# Editing a minibinder against a short chain dehydrogenase

The target is a short chain dehydrogenase from Gammaproteobacteria.

Target sequence: MPRLEDKVAIITGGAAGIGLATVHEQTTEHFDRVMAVNVRGVFLGMKYALPHMLKAKSGSIINMSSVAGLDGFGNLSPYVASKHAVVGLTKSAALEAASSGVRVNSVHPSPIHTRMMRAIEESMNPSHAKEVQSQFEQNIPMQHYGEPIDVANLVLFLASDDSSFITGCQYRVDGGMGAS

Starting binder: MTFAEVYEILQDAYDEVAEYVDPDEDEFNDEMEDLLKKELPDYNVRQIGDGGNFILIPKNLDDDDLTLITASFFFF

Folding the sequences together gives this model.
């Protein structure tokens, strides 16, 4: 598979803190921030890129969502809603762009072994971060976090001509979480 | 550079800037942009909207030959 450095614009969002709360206890400020980062960021990225891709009649958009974009998780309602909204953006853009040869798909990871996940685990229980990790891993059928390379391999496939007939799709890279 | 390597650089940059600028303040995005330009010299870095979103375009790629990958951090 070709490396990404020759073909890729990457759009990133900033962070909102952990928003664990029942629905009625979620603040509107947290809701608005999560939506601005996770949804409007994706929308603006596509708004920027699509005119160029449609003119070129070539392009692949890969929107990063989450298993939370396909499944429900309690106490995370703004995050879950934001990741589901990415699916809607993906499907709509894919239908509009298809006749120009531009593809639009979304990727749905489970927890991935990153410094970000280390920080979350330590934040939840500073003296027992490995136990937090074990608890998250128990919810993954393959029994471990994914690695950044697991996500990157799917992204490379979706960016390449090997996926030329694939658009509007939602791809899990979740160690089996979504199969149950 | 792989997507995974870029993703880690983004997280490290966020953690560094967040130590001295509140992520809710307007100047956070400007500080992030400055740091990302330094850490990713082979990329054009541009803020897009508010809320900490950036476009990273390899300098050897023009706008008409794009594969766009959108990412937000996995945050809670």
């Amino acid at each position: 598979m070709p490396r990404l450095e020759d073909k890729v614009a990457i759009i990133t969002g900033g962070a909102a803190g952990i928003g664990l709360a029942t629905v009625h206890e979620q603040t509107t400020e947290h809701f608005d921030r999560v939506m601005a980062v996770n949804v409007r960021g994706v929308f603006l990225g596509m708004k920027y890129a699509l005119p160029h891709m449609l003119k070129a009649k070539s392009g692949s958009i890969i929107n990063m969502s989450s298993v939370a974009g396909l499944d429900g998780f309690g106490n995370l309602s703004p995050y879950v809603a934001s990741k589901h909204a990415v699916v809607g953006l993906t499907k709509s853009a894919a239908l509009e762009a298809a006749s120009s040869g531009v593809r639009v798909n979304s990727v749905h990871p489970s927890p991935i072994h990153t410094r970000m996940m280390r920080a979350i685990e330590e934040s939840m229980n500073p003296s027992h971060a490995k136990e937090v990790q074990s608890q998250f891993e128990q919810n993954i059928p393959m029994q471990h976090y994914g690695e950044p390379i697991d996500v990157a391999n799917l992204v490379l496939f979706l960016a390449s001509d090997d996926s030329s007939f694939i658009t509007g799709c939602q791809y899990r890279v979740d160690g089996g979480m979504g199969a149950s | 550079m792989t997507f995974a390597e870029v993703y880690e650089i983004l997280q490290d940059a966020y953690d560094e800037v967040a130590e001295y600028v509140d992520p809710d303040e307007d100047e956070f995005n400007d500080e992030m942009e400055d740091l990302l330009k330094k850490e990713l010299p082979d990329y054009n870095v541009r803020q897009i909207g508010d809320g900490g979103n950036f476009i990273l375009i390899p300098k050897n790629l023009d706008d008409d030959d794009l594969t766009l990958i959108t990412a937000s951090f996995f945050f809670f």

All structures here are computer models, and the binding effects are predicted from them, not measured.

## Round 1

Binder loop residue D63 grazes target H52. Should I prioritize D to E at position 63 when choosing binders to make?

Prediction: Yes, binding rises, and this variant becomes the parent sequence. E63 brushes target H52 and A56. Its longer reach may help, though such light contacts explain little.

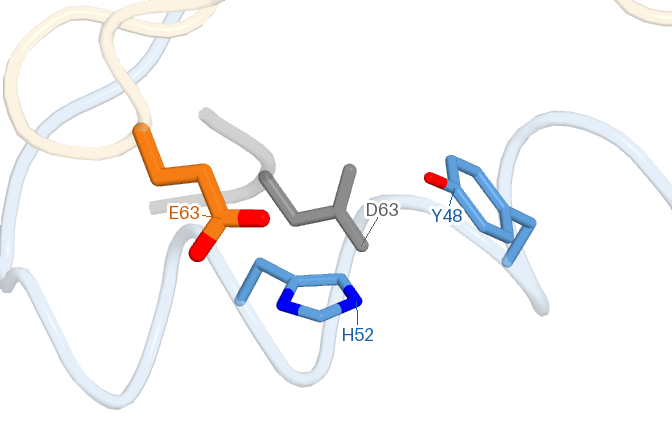
D to E at position 63 near target Y48 and H52, with the old side chain gray, the new orange and target residues blue. Here and below, any dashes link polar atoms that lie close in one sampled model; the text counts only contacts that most of the models share.

## Round 2

Binder strand residue T67 contacts target A159 and pairs with the K7 and A9 backbone; loop residue F75 rests on target M116. Are T to V at position 67 and F to S at position 75 together enhancing, neutral or detrimental?

Prediction: Neutral, so the parent sequence stands. V67 adds target V8, while S75 only skims the surface. A hydrophobic gain may offset a loss.

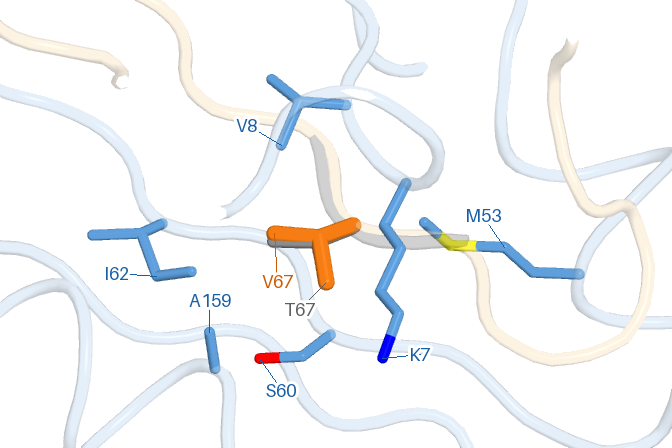
T to V at position 67, with target V8 and A159.

## Round 3

Binder loop residue L66 lies against target M53, and T67 against target A159. Would L to M at position 66 with T to V at position 67 help or hurt?

Prediction: They help, and both carry forward. M66 also reaches target A49 and H52, and V67 adds V8. Broader nonpolar contact probably helps, though neither edit is tested alone.

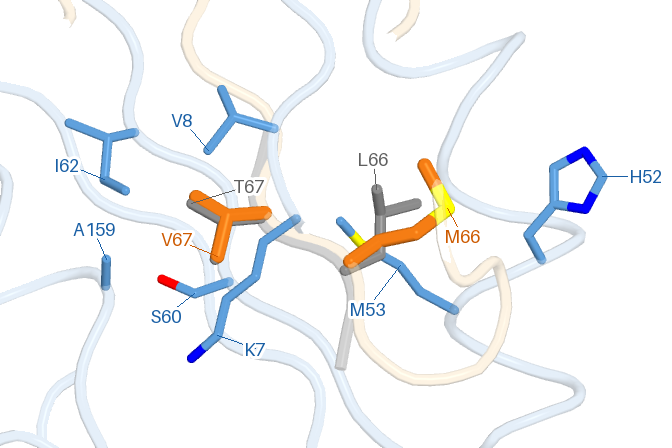
L to M at position 66 and T to V at position 67, with target V8, H52 and M53.

## Round 4

Binder strand residue P58 touches target V8; loop residue F73 covers target G13, G14, A15 and M116. Do P to A at position 58 and F to I at position 73 strengthen binding?

Prediction: No, it stays about the same, and neither is kept. A58 forms a backbone hydrogen bond with target V8, and I73 moves to T12. New contacts from binder F76 may compensate for the missing ring.

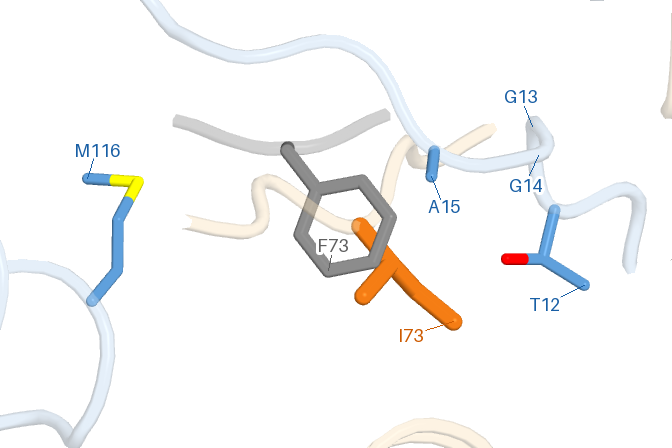
F to I at position 73, with target T12 through A15.

## Round 5

Binder helix residue Q11 leans on target R115. With Q to E at position 11, how does binding compare with the parent sequence?

Prediction: It is about equal, so Q11 stays. E11 still leans on target R115, but binder E8 loses its salt bridge there. The acids may compete for one arginine.

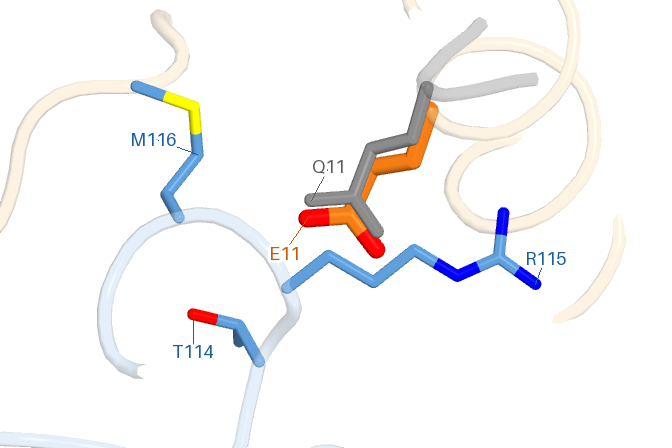
Q to E at position 11, with target R115.

## Round 6

Binder strand residue L56 touches target I10 through side chain and backbone; loop residue S72 hydrogen-bonds to target K83. Should I prioritize L to I at position 56 with S to T at position 72?

Prediction: No particular reason; binding is essentially unchanged, and neither is kept. I56 retains only the backbone bond, while T72 switches to target V37 and N38. The exchange looks roughly even.

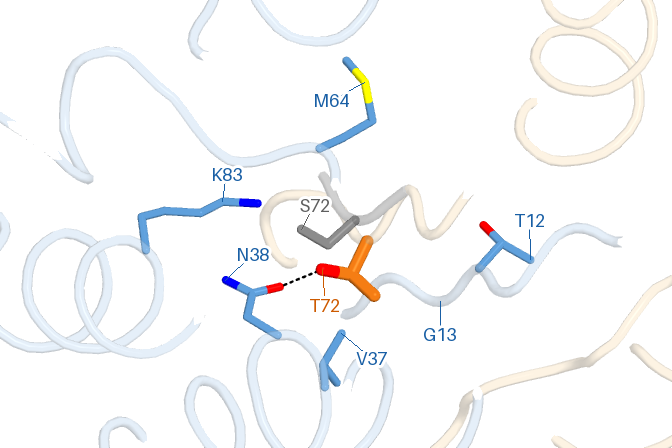
S to T at position 72, with target V37, N38 and K83.

## Round 7

Binder strand residue Y43 grazes target V8, and loop residue F74 sits on target M116 and M117. How would you classify Y to L at position 43 with F to M at position 74?

Prediction: Detrimental, and both are dropped. L43 has no lasting target contact, while M74 touches target A15, I18, Y79 and M116. Losing either aromatic ring could matter, but the contacts give no clear explanation.

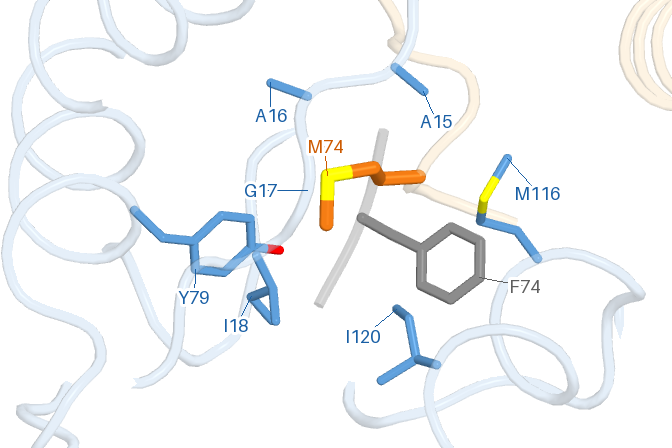
F to M at position 74, with target I18, Y79 and M116.

## Round 8

Binder strand residue I55 nestles against target I11 and Y48. Would I to Y at position 55 help or hurt?

Prediction: It hurts, so I55 stays. Y55 keeps both contacts and hydrogen-bonds to the target L44 backbone. The contacts don't explain the loss, though a large, flat ring may fit less comfortably here.

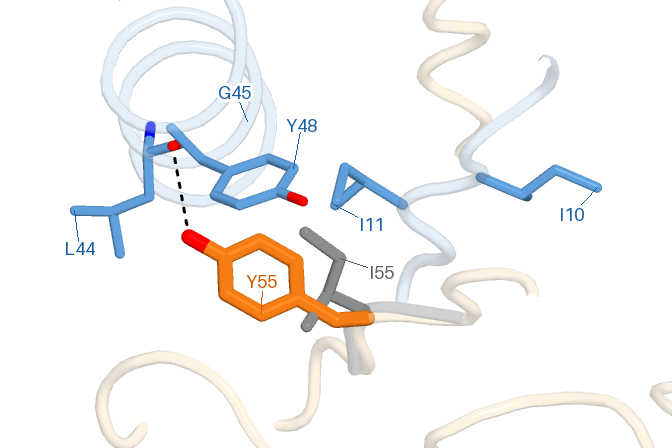
I to Y at position 55, with target I11, L44 and Y48.

## Round 9

Binder strand residue F54 pairs with the target T12 backbone, and P58 touches target V8. Do F to L at position 54 and P to G at position 58 strengthen binding?

Prediction: No, it gets much weaker, and both are discarded. L54 keeps its pairing, and G58 bonds to the target V8 backbone. Since alanine at 58 was tolerated in round 4, glycine's flexibility or the lost F54 ring may be responsible.

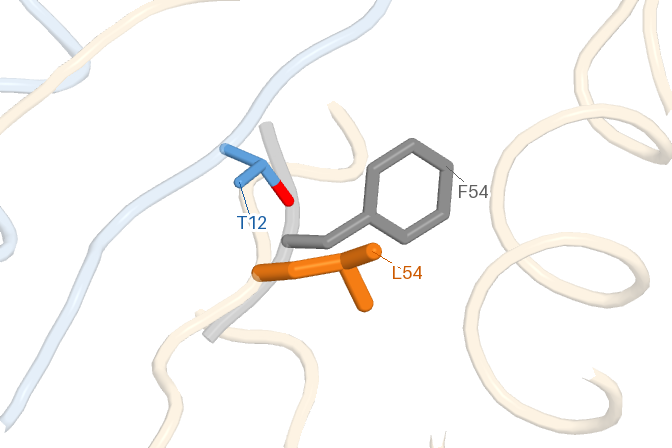
F to L at position 54, with target T12.

## Round 10

Binder strand residue L68 sits among target A9, G45, M46, A49 and I61, pairing with the S60 and I62 backbone. With L to R at position 68, how does binding compare with the parent sequence?

Prediction: It is far weaker, so L68 stays. The binder shifts, and R68 merely brushes target K7, S58 and G59. The hydrophobic pocket probably cannot accommodate a charge.

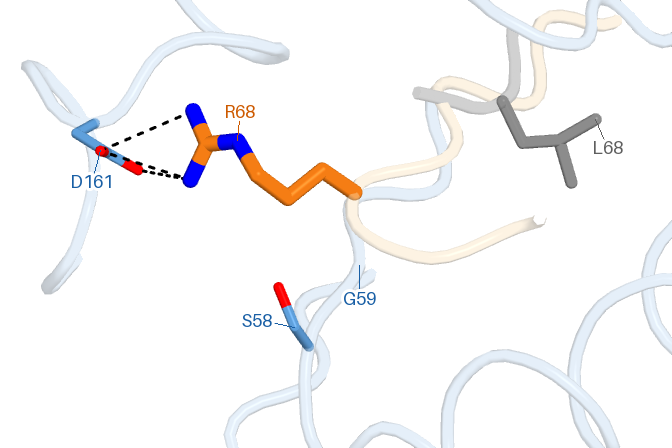
L to R at position 68 near target S58 and G59, with the old binder overlaid on the new pose.

## Round 11

Binder loop residue N60 grazes target D6, and D64 grazes target A56 and S58. Should I prioritize N to E at position 60 with D to F at position 64?

Prediction: No, binding falls sharply, and the parent sequence stands. E60 loses touch with the target, while F64 settles on target H52. Repulsion from target D6 or an altered binder loop might explain the drop.

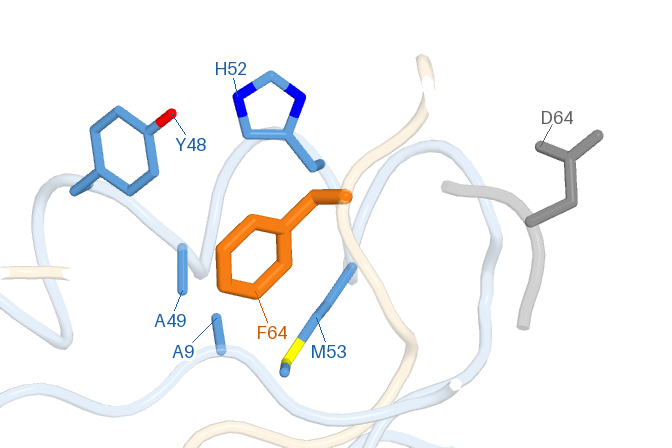
D to F at position 64 near target H52, with the old binder overlaid on the new pose.

## Round 12

In the binder helix, A4 touches target M1, and D15 forms a salt bridge with target R115. Are A to L at position 4 and D to E at position 15 together enhancing, neutral or detrimental?

Prediction: Strongly enhancing, and both join the parent sequence. L4 reaches target P148 and A152, while E15 keeps the bridge and also lies along target R115. The longer side chains may jointly anchor the helix at two points.

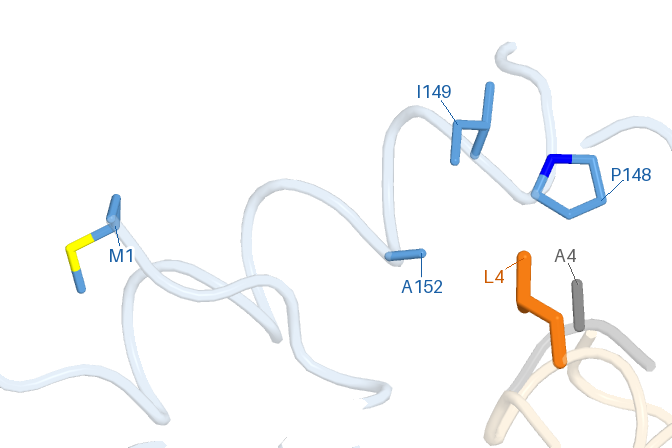
A to L at position 4, with target M1, P148 and A152.

## Round 13

Binder loop residue L61 contacts target V8 and I10; F75 now contacts target M64 and P109. Would L to I at position 61 with F to I at position 75 help or hurt?

Prediction: They hurt, and neither is kept. The binder repositions, with I61 on target K7 and I75 bonded to the target G17 backbone. Leaving both hydrophobic patches is the likely cost.

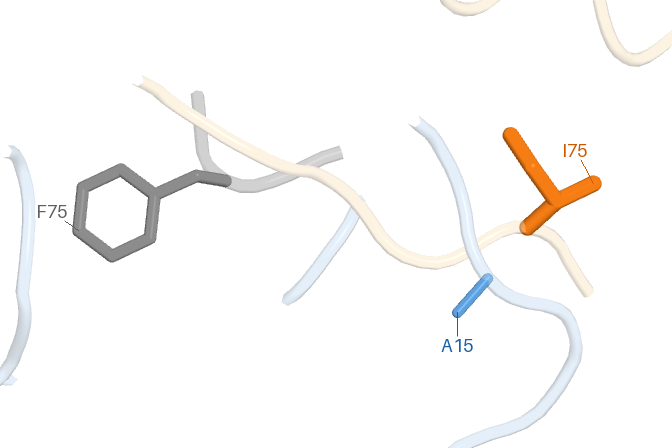
F to I at position 75 near target A15, with the old binder overlaid on the new pose.

## Round 14

Binder I55 now contacts target I10, T12 and Y48; strand residue I69 touches target V155 and pairs with the I10 and T12 backbone. Does I to V at both positions 55 and 69 strengthen binding?

Prediction: No, it weakens greatly, so both isoleucines stay. The valines only graze the target. Each is one carbon smaller, probably leaving the core underfilled.

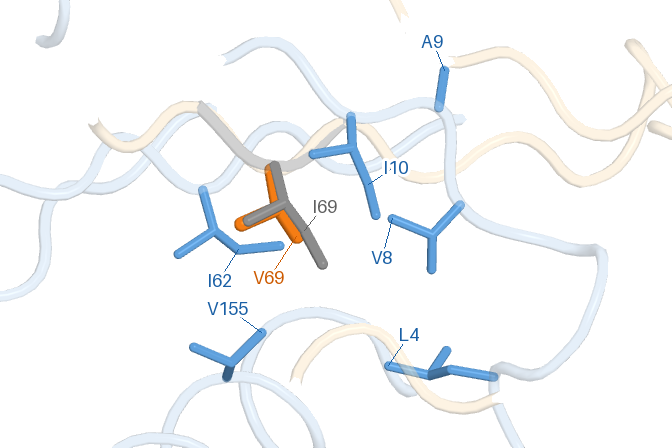
I to V at position 69, with target I10, I62 and V155.

## Round 15

Binder L4 rests on target P148 and A152, and F73 on target G13 through A15. With L to V at position 4 and F to N at position 73, how does binding compare with the parent sequence?

Prediction: It is weaker, and both edits are dropped. V4 touches target M1 and P148 but loses A152, and N73 moves to target M116. Reduced hydrophobic coverage at either site could explain it.

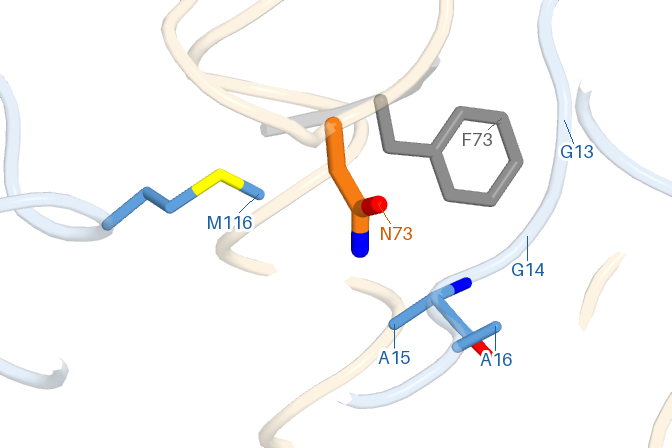
F to N at position 73, with target G13 through A16 and M116.

## Round 16

Binder Q11 now hydrogen-bonds to target R115, and L56 pairs with the target I11 backbone. Should I prioritize Q to E at position 11 with L to W at position 56?

Prediction: No, binding falls, and neither is kept. E11 gains a salt bridge with target R115, but the binder shifts, and W56 pairs with target I10 and contacts T12. The bulky tryptophan is the likelier cause, since E11 alone was neutral in an earlier parent sequence.

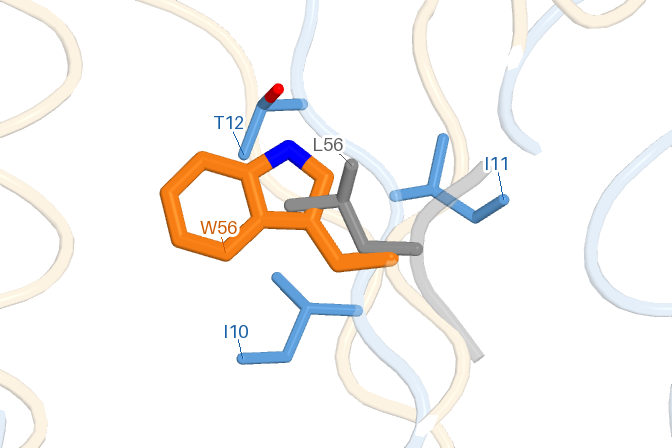
L to W at position 56, with target I10, I11 and T12.

## Round 17

Binder N60 now grazes target V8, while L68 fills the pocket around target M46, A49 and I61. How would you classify N to F at position 60 with L to F at position 68?

Prediction: Strongly detrimental, so the parent sequence stands. F60 brushes target D6, and F68 trades target I10 and M46 for A9, I11 and Y48 as the binder moves. The pocket may be too tight for a ring, though F60 could also contribute.

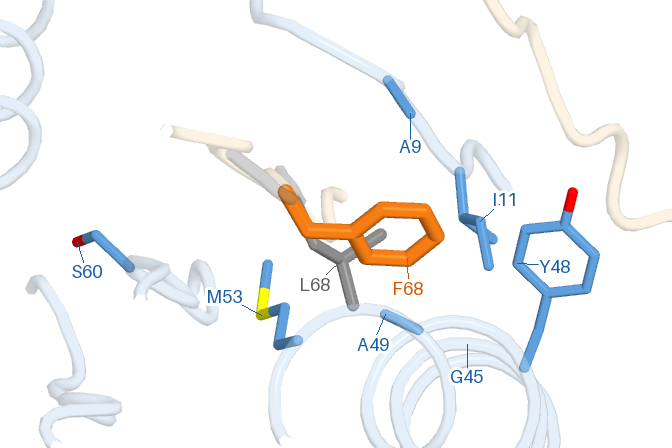
L to F at position 68, with target I11, Y48 and A49.

## Round 18

Binder E15 forms a salt bridge with target R115; V67 touches target A9 and A159 and pairs with the I10 backbone. Would E to V at position 15 with V to I at position 67 help or hurt?

Prediction: They hurt, and both are dropped. I67 pairs with target K7 and A9 instead. V15 cannot form the bridge, and binder E8 and Q11 also release target R115, plausibly loosening the helix.

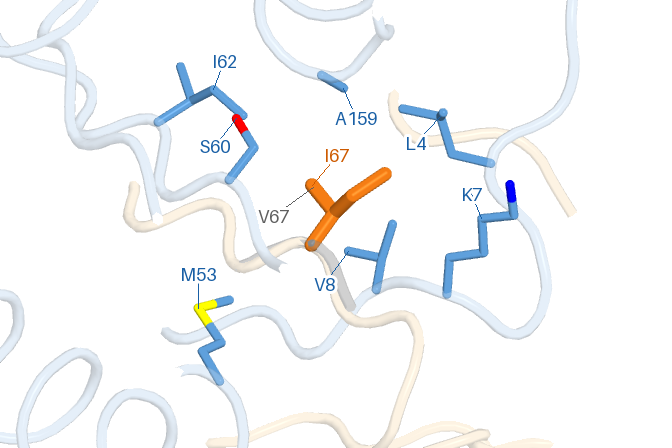
V to I at position 67, with target K7, V8 and A159.

## What this target wants

The best design comes from round 12 and is predicted to bind far better than the start. It carries L4, E15, E63, M66 and V67.

Final binder: MTFLEVYEILQDAYEEVAEYVDPDEDEFNDEMEDLLKKELPDYNVRQIGDGGNFILIPKNLDEDDMVLITASFFFF

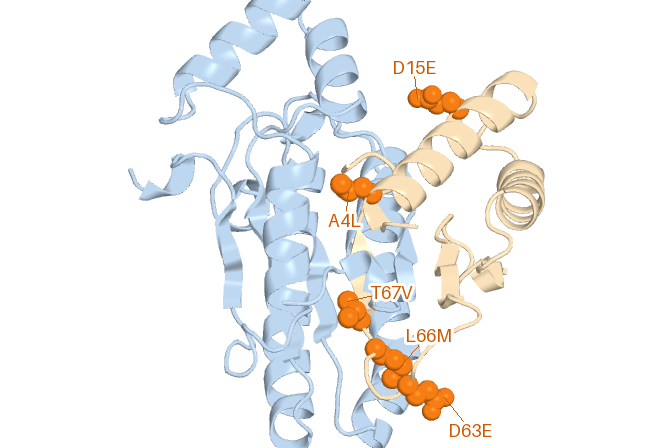
The final complex, with the target pale blue, the binder pale orange and changed side chains as orange spheres.

The predictions favor binder strands that pair with the target backbone and present well-fitted aliphatic side chains: I55 against target Y48, L68 among target M46, A49 and I61, and I69 against target V155. Beside them, binder M66 and V67 extend the nonpolar contact.

On the binder helix, they favor leucine at 4 for target P148 and A152, and acids at 8, 12 and 15 around target R115. Another acid at 11 brings no predicted gain. In the binder's tail, F73 through F75 provide hydrophobic cover, although some replacements are tolerated.

The clearest edits to avoid are arginine at binder position 68 and tyrosine at 55. Paired edits also argue, less directly, against shrinking 55 and 69, putting rings at 56 or 68, changing loop residues 60 and 64 together, and removing the acid at 15.